# Swaps at the interface of a nanobody and EthD

The starting design is a 123-residue nanobody that sits against helices and neighbouring strands of its target, the ethyl tert-butyl ether degradation protein EthD. All structures and binding outcomes here are computed, and none has been measured.

Target sequence: MITRYALFEGKVKDGHTEAFRKAVIERILPKWKQFPHATDVRISFAESRDEGAPELSMILAINYPDLEAVEEALASPVRAEARAATEAVLAEFFEGRIHHHVMSASEFKL

Starting design: QVQLVESGGGLVQPGGSLRLSCAASGFTFSDFSMTWVRQAPGKGPEWIATISSKGSPYYDDSTKGRFTISRDNAKNTLYLQMTSLKPEDTALYYCAKLDLASDDYAGGDYKYRGPGTQVTVSS

Numbering runs sequentially along each chain, without an antibody scheme. Binder Ser33 in CDR1 and Ser53 in CDR2 hydrogen-bond to target Glu71, while binder Tyr58 lies across target Ala75, Ser76 and Pro77. In CDR3, Leu100 rests on target Val70, Glu71 and Leu74, and the loop's backbone bonds to target Arg4, Arg79 and Arg83. Each candidate modifies the running best, and its swaps carry forward only if it ranks higher.

## The loops facing the target helices

Candidate 1. With tyrosine in place of Ser33 and arginine in place of Ser52, predicted affinity trails that of the starting design. Ser33 hydrogen-bonds to target Glu71 and Ser52 grazes it, but the variant cannot be placed reliably. Crowding near Glu71 is a plausible cause.

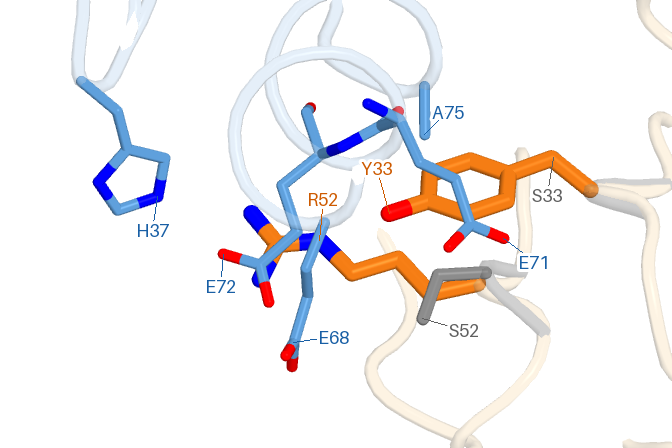
Tyr33 and Arg52 overlaid on the earlier pose near target Glu71 and Glu72, with old side chains gray, new ones orange and target residues blue. In every panel, a dashed line is a polar contact in that particular model; only those that persist from model to model count as bonds in the text.

Candidate 2. Tyrosine in place of Gly108 has essentially no effect on predicted binding and is not kept. The ring leans on target Arg83, while the backbone hydrogen bond to that arginine passes from binder position 108 to Gly107, apparently an even trade.

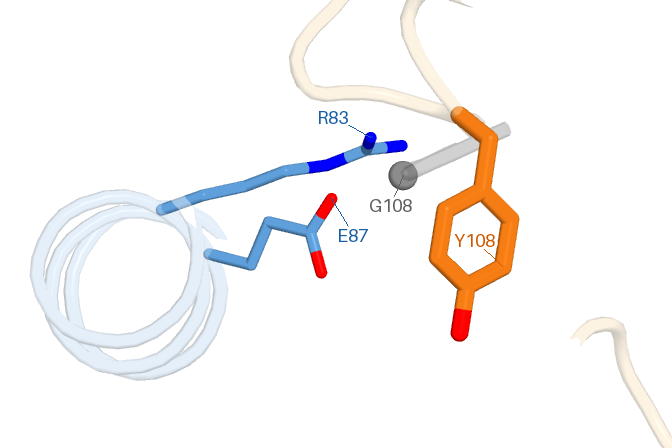
Tyrosine in place of Gly108, with target Arg83 and Glu87.

Candidate 3. The variant with arginine in place of Lys54 and tyrosine in place of Asp99 is predicted to perform worse than the running best. Lys54 touches target Glu68, and Asp99 makes a backbone hydrogen bond to target Arg79. The new arrangement is too uncertain to show what becomes of either contact.

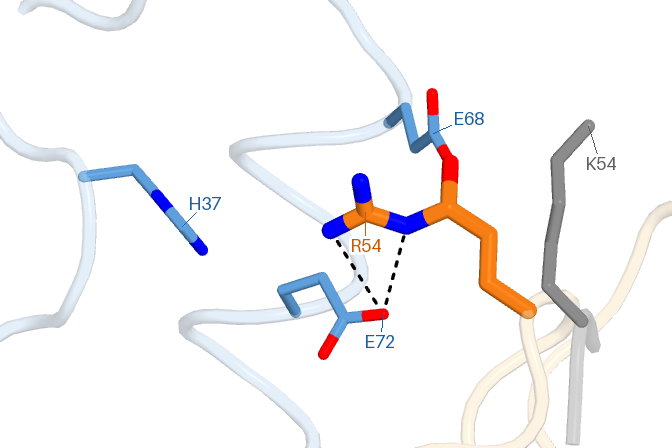
Arginine in place of Lys54, with target His37, Glu68 and Glu72.

Candidate 4. Asparagine in place of Ser56 makes the nanobody bind far better in the prediction, and this becomes the running best. Serine only brushes target Glu72, whereas asparagine packs against it and forms a hydrogen bond. The longer side chain probably brings its amide within reach of the carboxylate.

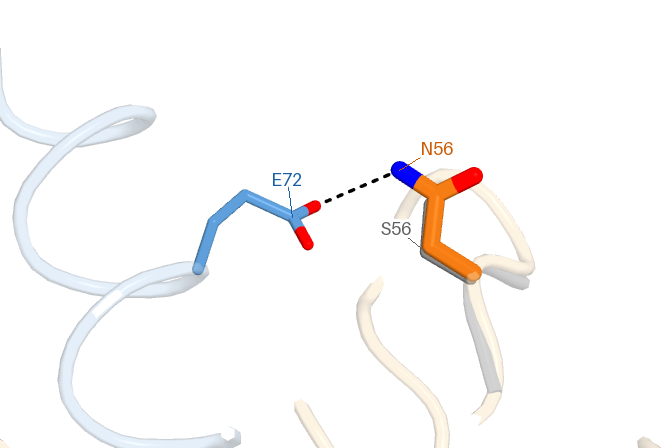
Asparagine in place of Ser56, with target Glu72.

Candidate 5. With histidine in place of Lys54 and glutamine in place of Tyr58, predicted affinity falls far behind the running best. Lys54 meets target Glu68, and Tyr58 now hydrogen-bonds to target Glu72 besides covering Ala75 through Pro77. No dependable pose emerges, though losing the ring's broad surface could explain the drop.

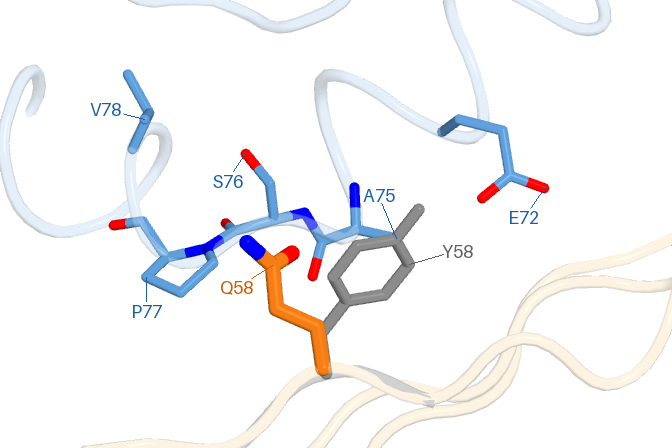
Glutamine in place of Tyr58, overlaid on the earlier pose by target Glu72, Ala75 and Pro77.

Candidate 6. Valine in place of Thr50 with lysine in place of Gly107 greatly weakens predicted binding. Thr50 sits against target Ala75, and the Gly107 backbone bonds to target Glu87. The swaps remove a hydroxyl and a flexible glycine, but without a trustworthy pose the cause stays open.

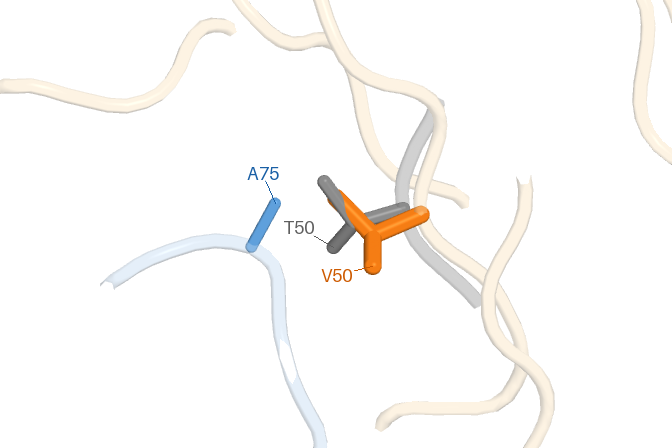
Valine in place of Thr50, with target Ala75.

## CDR3 and the neighbouring CDR2 surface

Candidate 7. The variant with tyrosine in place of Leu100 and phenylalanine in place of Asp103 is modelled as binding worse than the running best. Tyr100 reaches target Leu67 but leaves Leu74, and Phe103 lies against target Arg79, Arg83 and His100, where aspartate made little contact. Binder Leu98 also leaves target Leu74, binder Ser102 loses its bond to target His100, and the salt bridge to target Arg79 shifts from binder Asp104 to Asp109. The added packing seems not to repay this rearrangement.

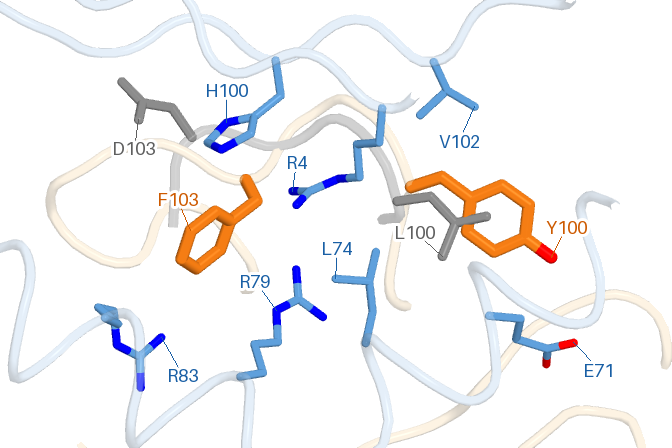
Binder Tyr100 and Phe103, with target Leu74, Arg79, Arg83 and His100.

Candidate 8. Threonine in place of Tyr58 and leucine in place of Asp104 make predicted binding far worse. In the running best, Asp104 forms a salt bridge with target Arg79 and a backbone hydrogen bond with Arg83. The variant has no reliable placement, and the missing charge, the missing ring over target Pro77, or both may be responsible.

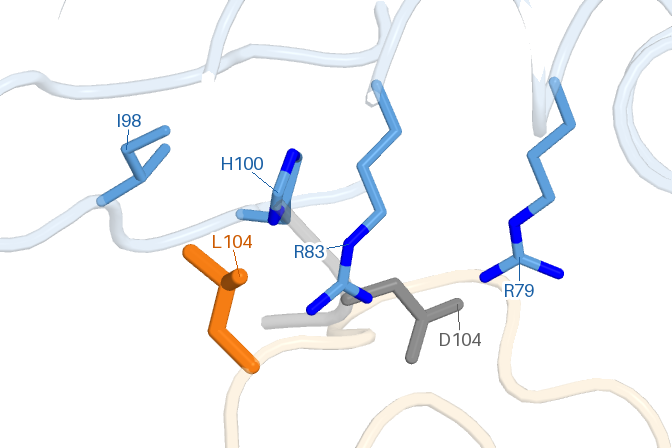
Leucine in place of Asp104, with target Arg79, Arg83 and His100.

Candidate 9. The computed affinity conferred by asparagine in place of Tyr58 and phenylalanine in place of Leu98 is far below that of the running best. Tyr58 covers target Ala75 through Pro77, and Leu98 touches target Leu74, but the new contacts are unresolved. Another large loss without Tyr58 suggests that the ring matters, although a second swap accompanies its removal each time.

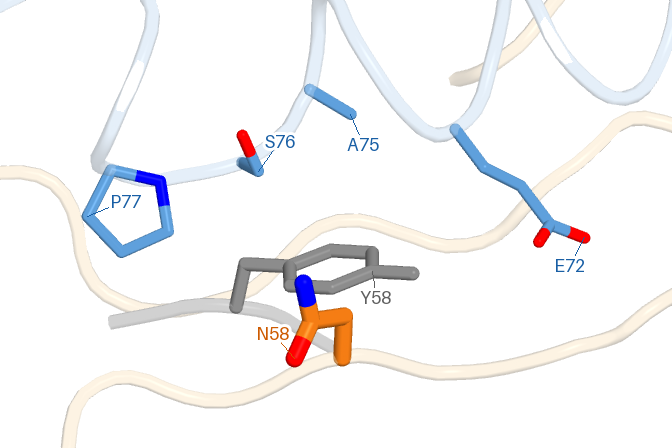
Asparagine in place of Tyr58, with target Glu72, Ala75, Ser76 and Pro77.

Candidate 10. Tryptophan in place of Thr50 with glutamine in place of Leu100 sharply weakens modelled binding. The variant's position is uncertain. Tryptophan may be too large for threonine's spot against target Ala75, and a polar amide may suit target Val70 and Leu74 less well than leucine does.

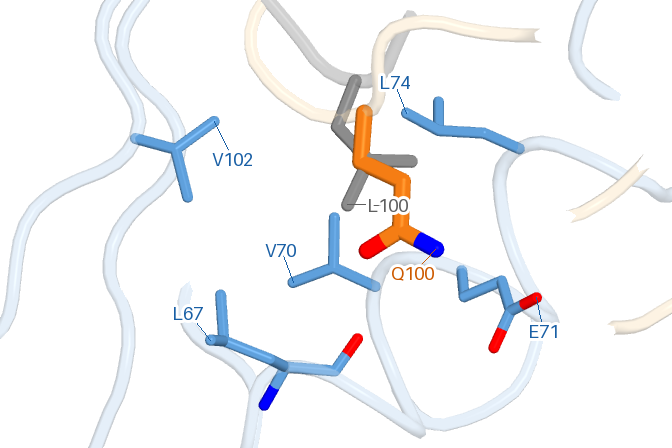
Glutamine in place of Leu100, overlaid on the earlier pose by target Val70, Glu71 and Leu74.

Candidate 11. The variant with arginine in place of Asn56 and glutamine in place of Ser102 is expected to bind worse than the running best. Arg56 merely skims target Glu72, without asparagine's hydrogen bond, so opposite charge alone appears insufficient. Gln102 grazes target Arg79 and lacks the backbone bond to target His100, while binder Asp104 loses its bond to target Arg83.

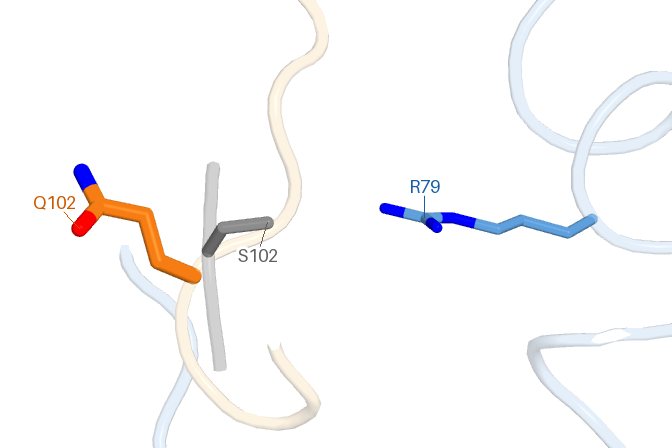
Glutamine in place of Ser102, with target Arg79.

Candidate 12. Tryptophan in place of Leu100 and phenylalanine in place of Asp103 make computed binding worse. Trp100 reaches target Leu67 and Val102 but gives up Leu74 and the backbone bond to Arg4. Phe103 finds no lasting partner, and binder Leu98 again leaves target Leu74. A large ring at position 100 seems to fit this patch less well than leucine.

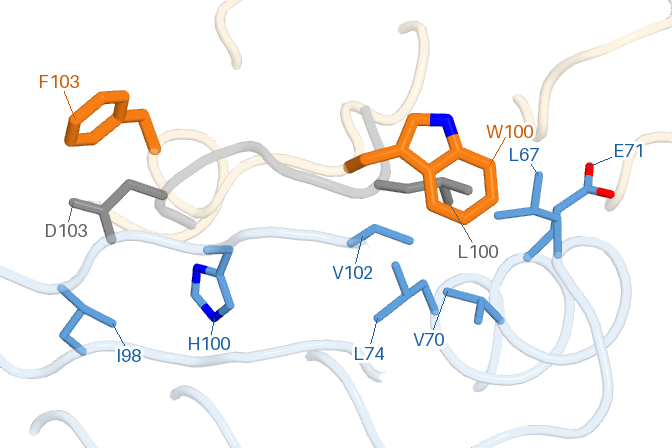
Binder Trp100 and Phe103, with target Leu67, Val70, Leu74 and His100.

Candidate 13. With histidine in place of Leu98 and tryptophan in place of Asp104, predicted affinity trails that of the running best. His98 scarcely reaches target Leu74, and Trp104 lies against target Arg79 and Arg83 without aspartate's salt bridge or backbone bond. Binder Leu100 and Ser102 also lose their hold on target Leu74 and His100, respectively. Bulk appears a poor substitute for charge beside these arginines.

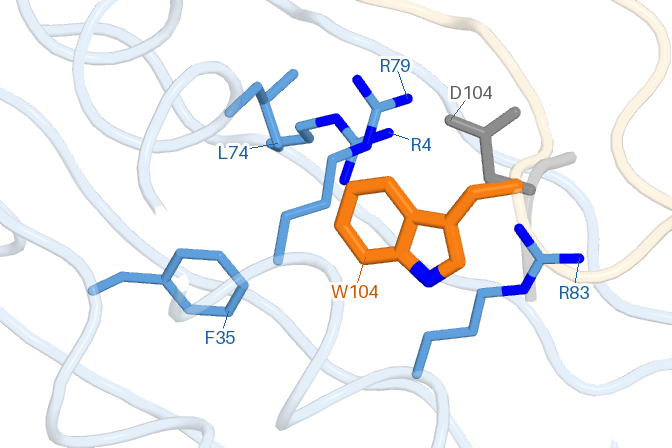
Tryptophan in place of Asp104, with target Arg4, Arg79 and Arg83.

## Around target Glu71 and His100

Candidate 14. Threonine in place of Ser52 with glycine in place of Ser102 improves predicted binding, and both swaps carry forward. Position 52 trades a hydrogen bond to target Glu72 for packing against Glu71, and binder Tyr58 settles onto target Glu72. Gly102 keeps the backbone bond to target His100, which needs no side chain. Either swap could supply the gain.

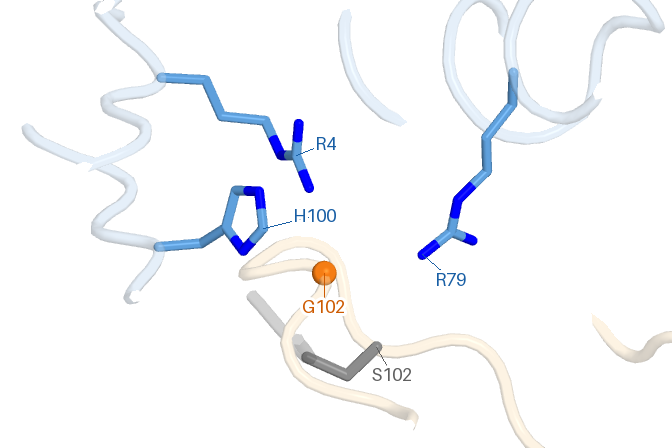
Glycine in place of Ser102, with target Arg4, Arg79 and His100.

Candidate 15. The variant with leucine in place of Thr52 and glutamate in place of Gly102 is predicted to perform far worse than the running best. Leu52 spreads across target Glu71, Glu72 and Ala75, and binder Glu102 and Asp104 gain salt bridges to target Arg79 and Arg4, respectively. However, binder Asn56 loses its hydrogen bond to target Glu72, and binder Tyr58 stops packing against target Glu72 and Ser76. Disturbing CDR2 may outweigh the new charge pairs.

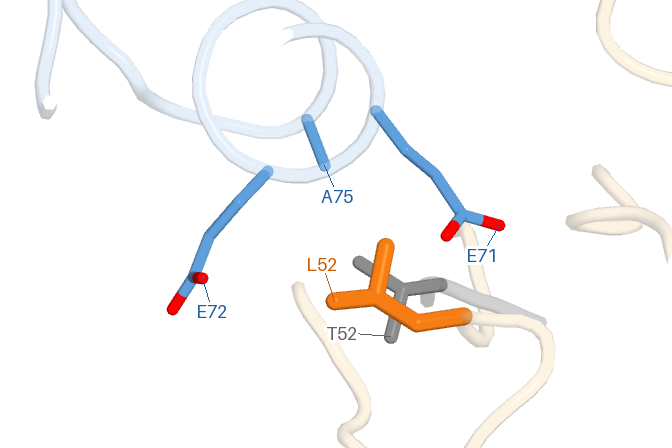
Leucine in place of Thr52, with target Glu71, Glu72 and Ala75.

Candidate 16. Arginine in place of Ser30 and glycine in place of Ser33 make modelled binding better, giving a new running best. Neither residue at position 30 steadily touches the target. Gly33 keeps the backbone bond to target Glu71 but lacks serine's side-chain bond. These contacts do not explain the gain.

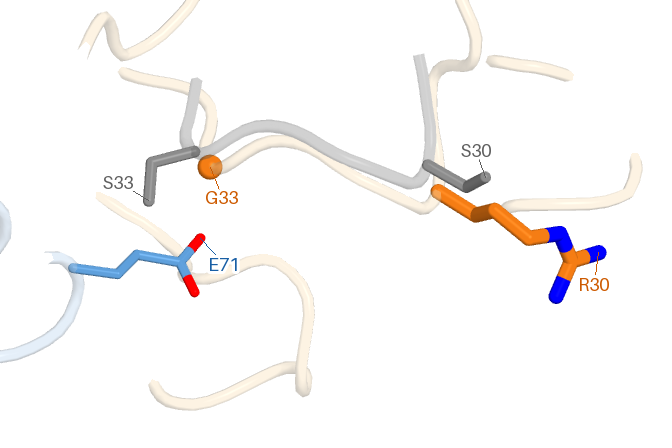
Binder Arg30 and Gly33, with target Glu71.

Candidate 17. With asparagine in place of Leu100 and isoleucine in place of Gly102, predicted affinity falls below that of the running best. Asn100 still meets target Arg4, Val70 and Leu74, but no longer Glu71. Ile102 loses glycine's backbone bonds to target Arg4 and His100, perhaps because its branched side chain holds the loop away.

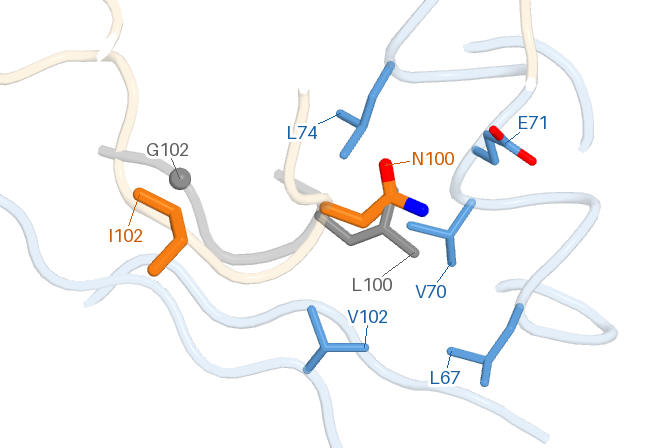
Binder Asn100 and Ile102, with target Val70, Glu71 and Leu74.

## The interface as a whole

Candidate 16 is the overall best, with a confidently modelled interface and far better predicted binding than the start. It carries Arg30, Gly33, Thr52, Asn56 and Gly102, each in place of serine.

Final design: QVQLVESGGGLVQPGGSLRLSCAASGFTFRDFGMTWVRQAPGKGPEWIATITSKGNPYYDDSTKGRFTISRDNAKNTLYLQMTSLKPEDTALYYCAKLDLAGDDYAGGDYKYRGPGTQVTVSS

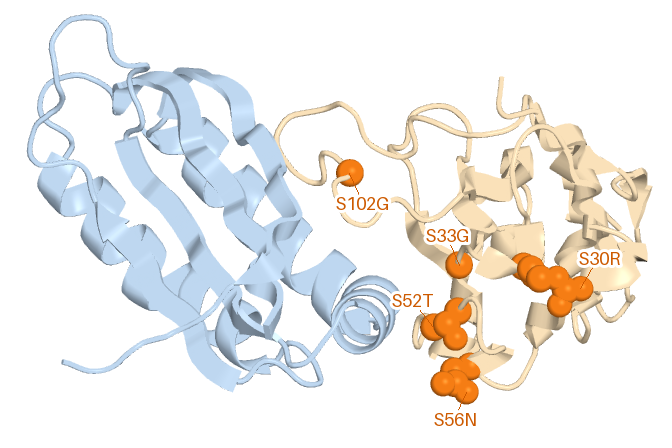
The final complex, with the target pale blue, the binder pale orange and side chains that differ from the start as orange spheres.

Along the target's acidic helix, the predictions favor compact hydrogen-bond donors: binder Ser53 for target Glu71, and binder Asn56 for target Glu72. Asn56 is the only gain traced to a single swap. They also favor binder Tyr58 across target Ala75 through Pro77, with modest side chains nearby, such as glycine at binder position 33 and threonine at 50 and 52.

In CDR3, they favor leucine at 100 against target Val70 and Leu74, glycine at 102 with its backbone near target Arg4 and His100, and aspartate at 104 to pair with target Arg4 and Arg79. These preferences are inferred from paired swaps. On the same evidence, the predictions argue against bulk at binder positions 33, 52 and 102, aromatic or polar replacements for Leu100, and removing the Tyr58 ring or the Asp104 charge.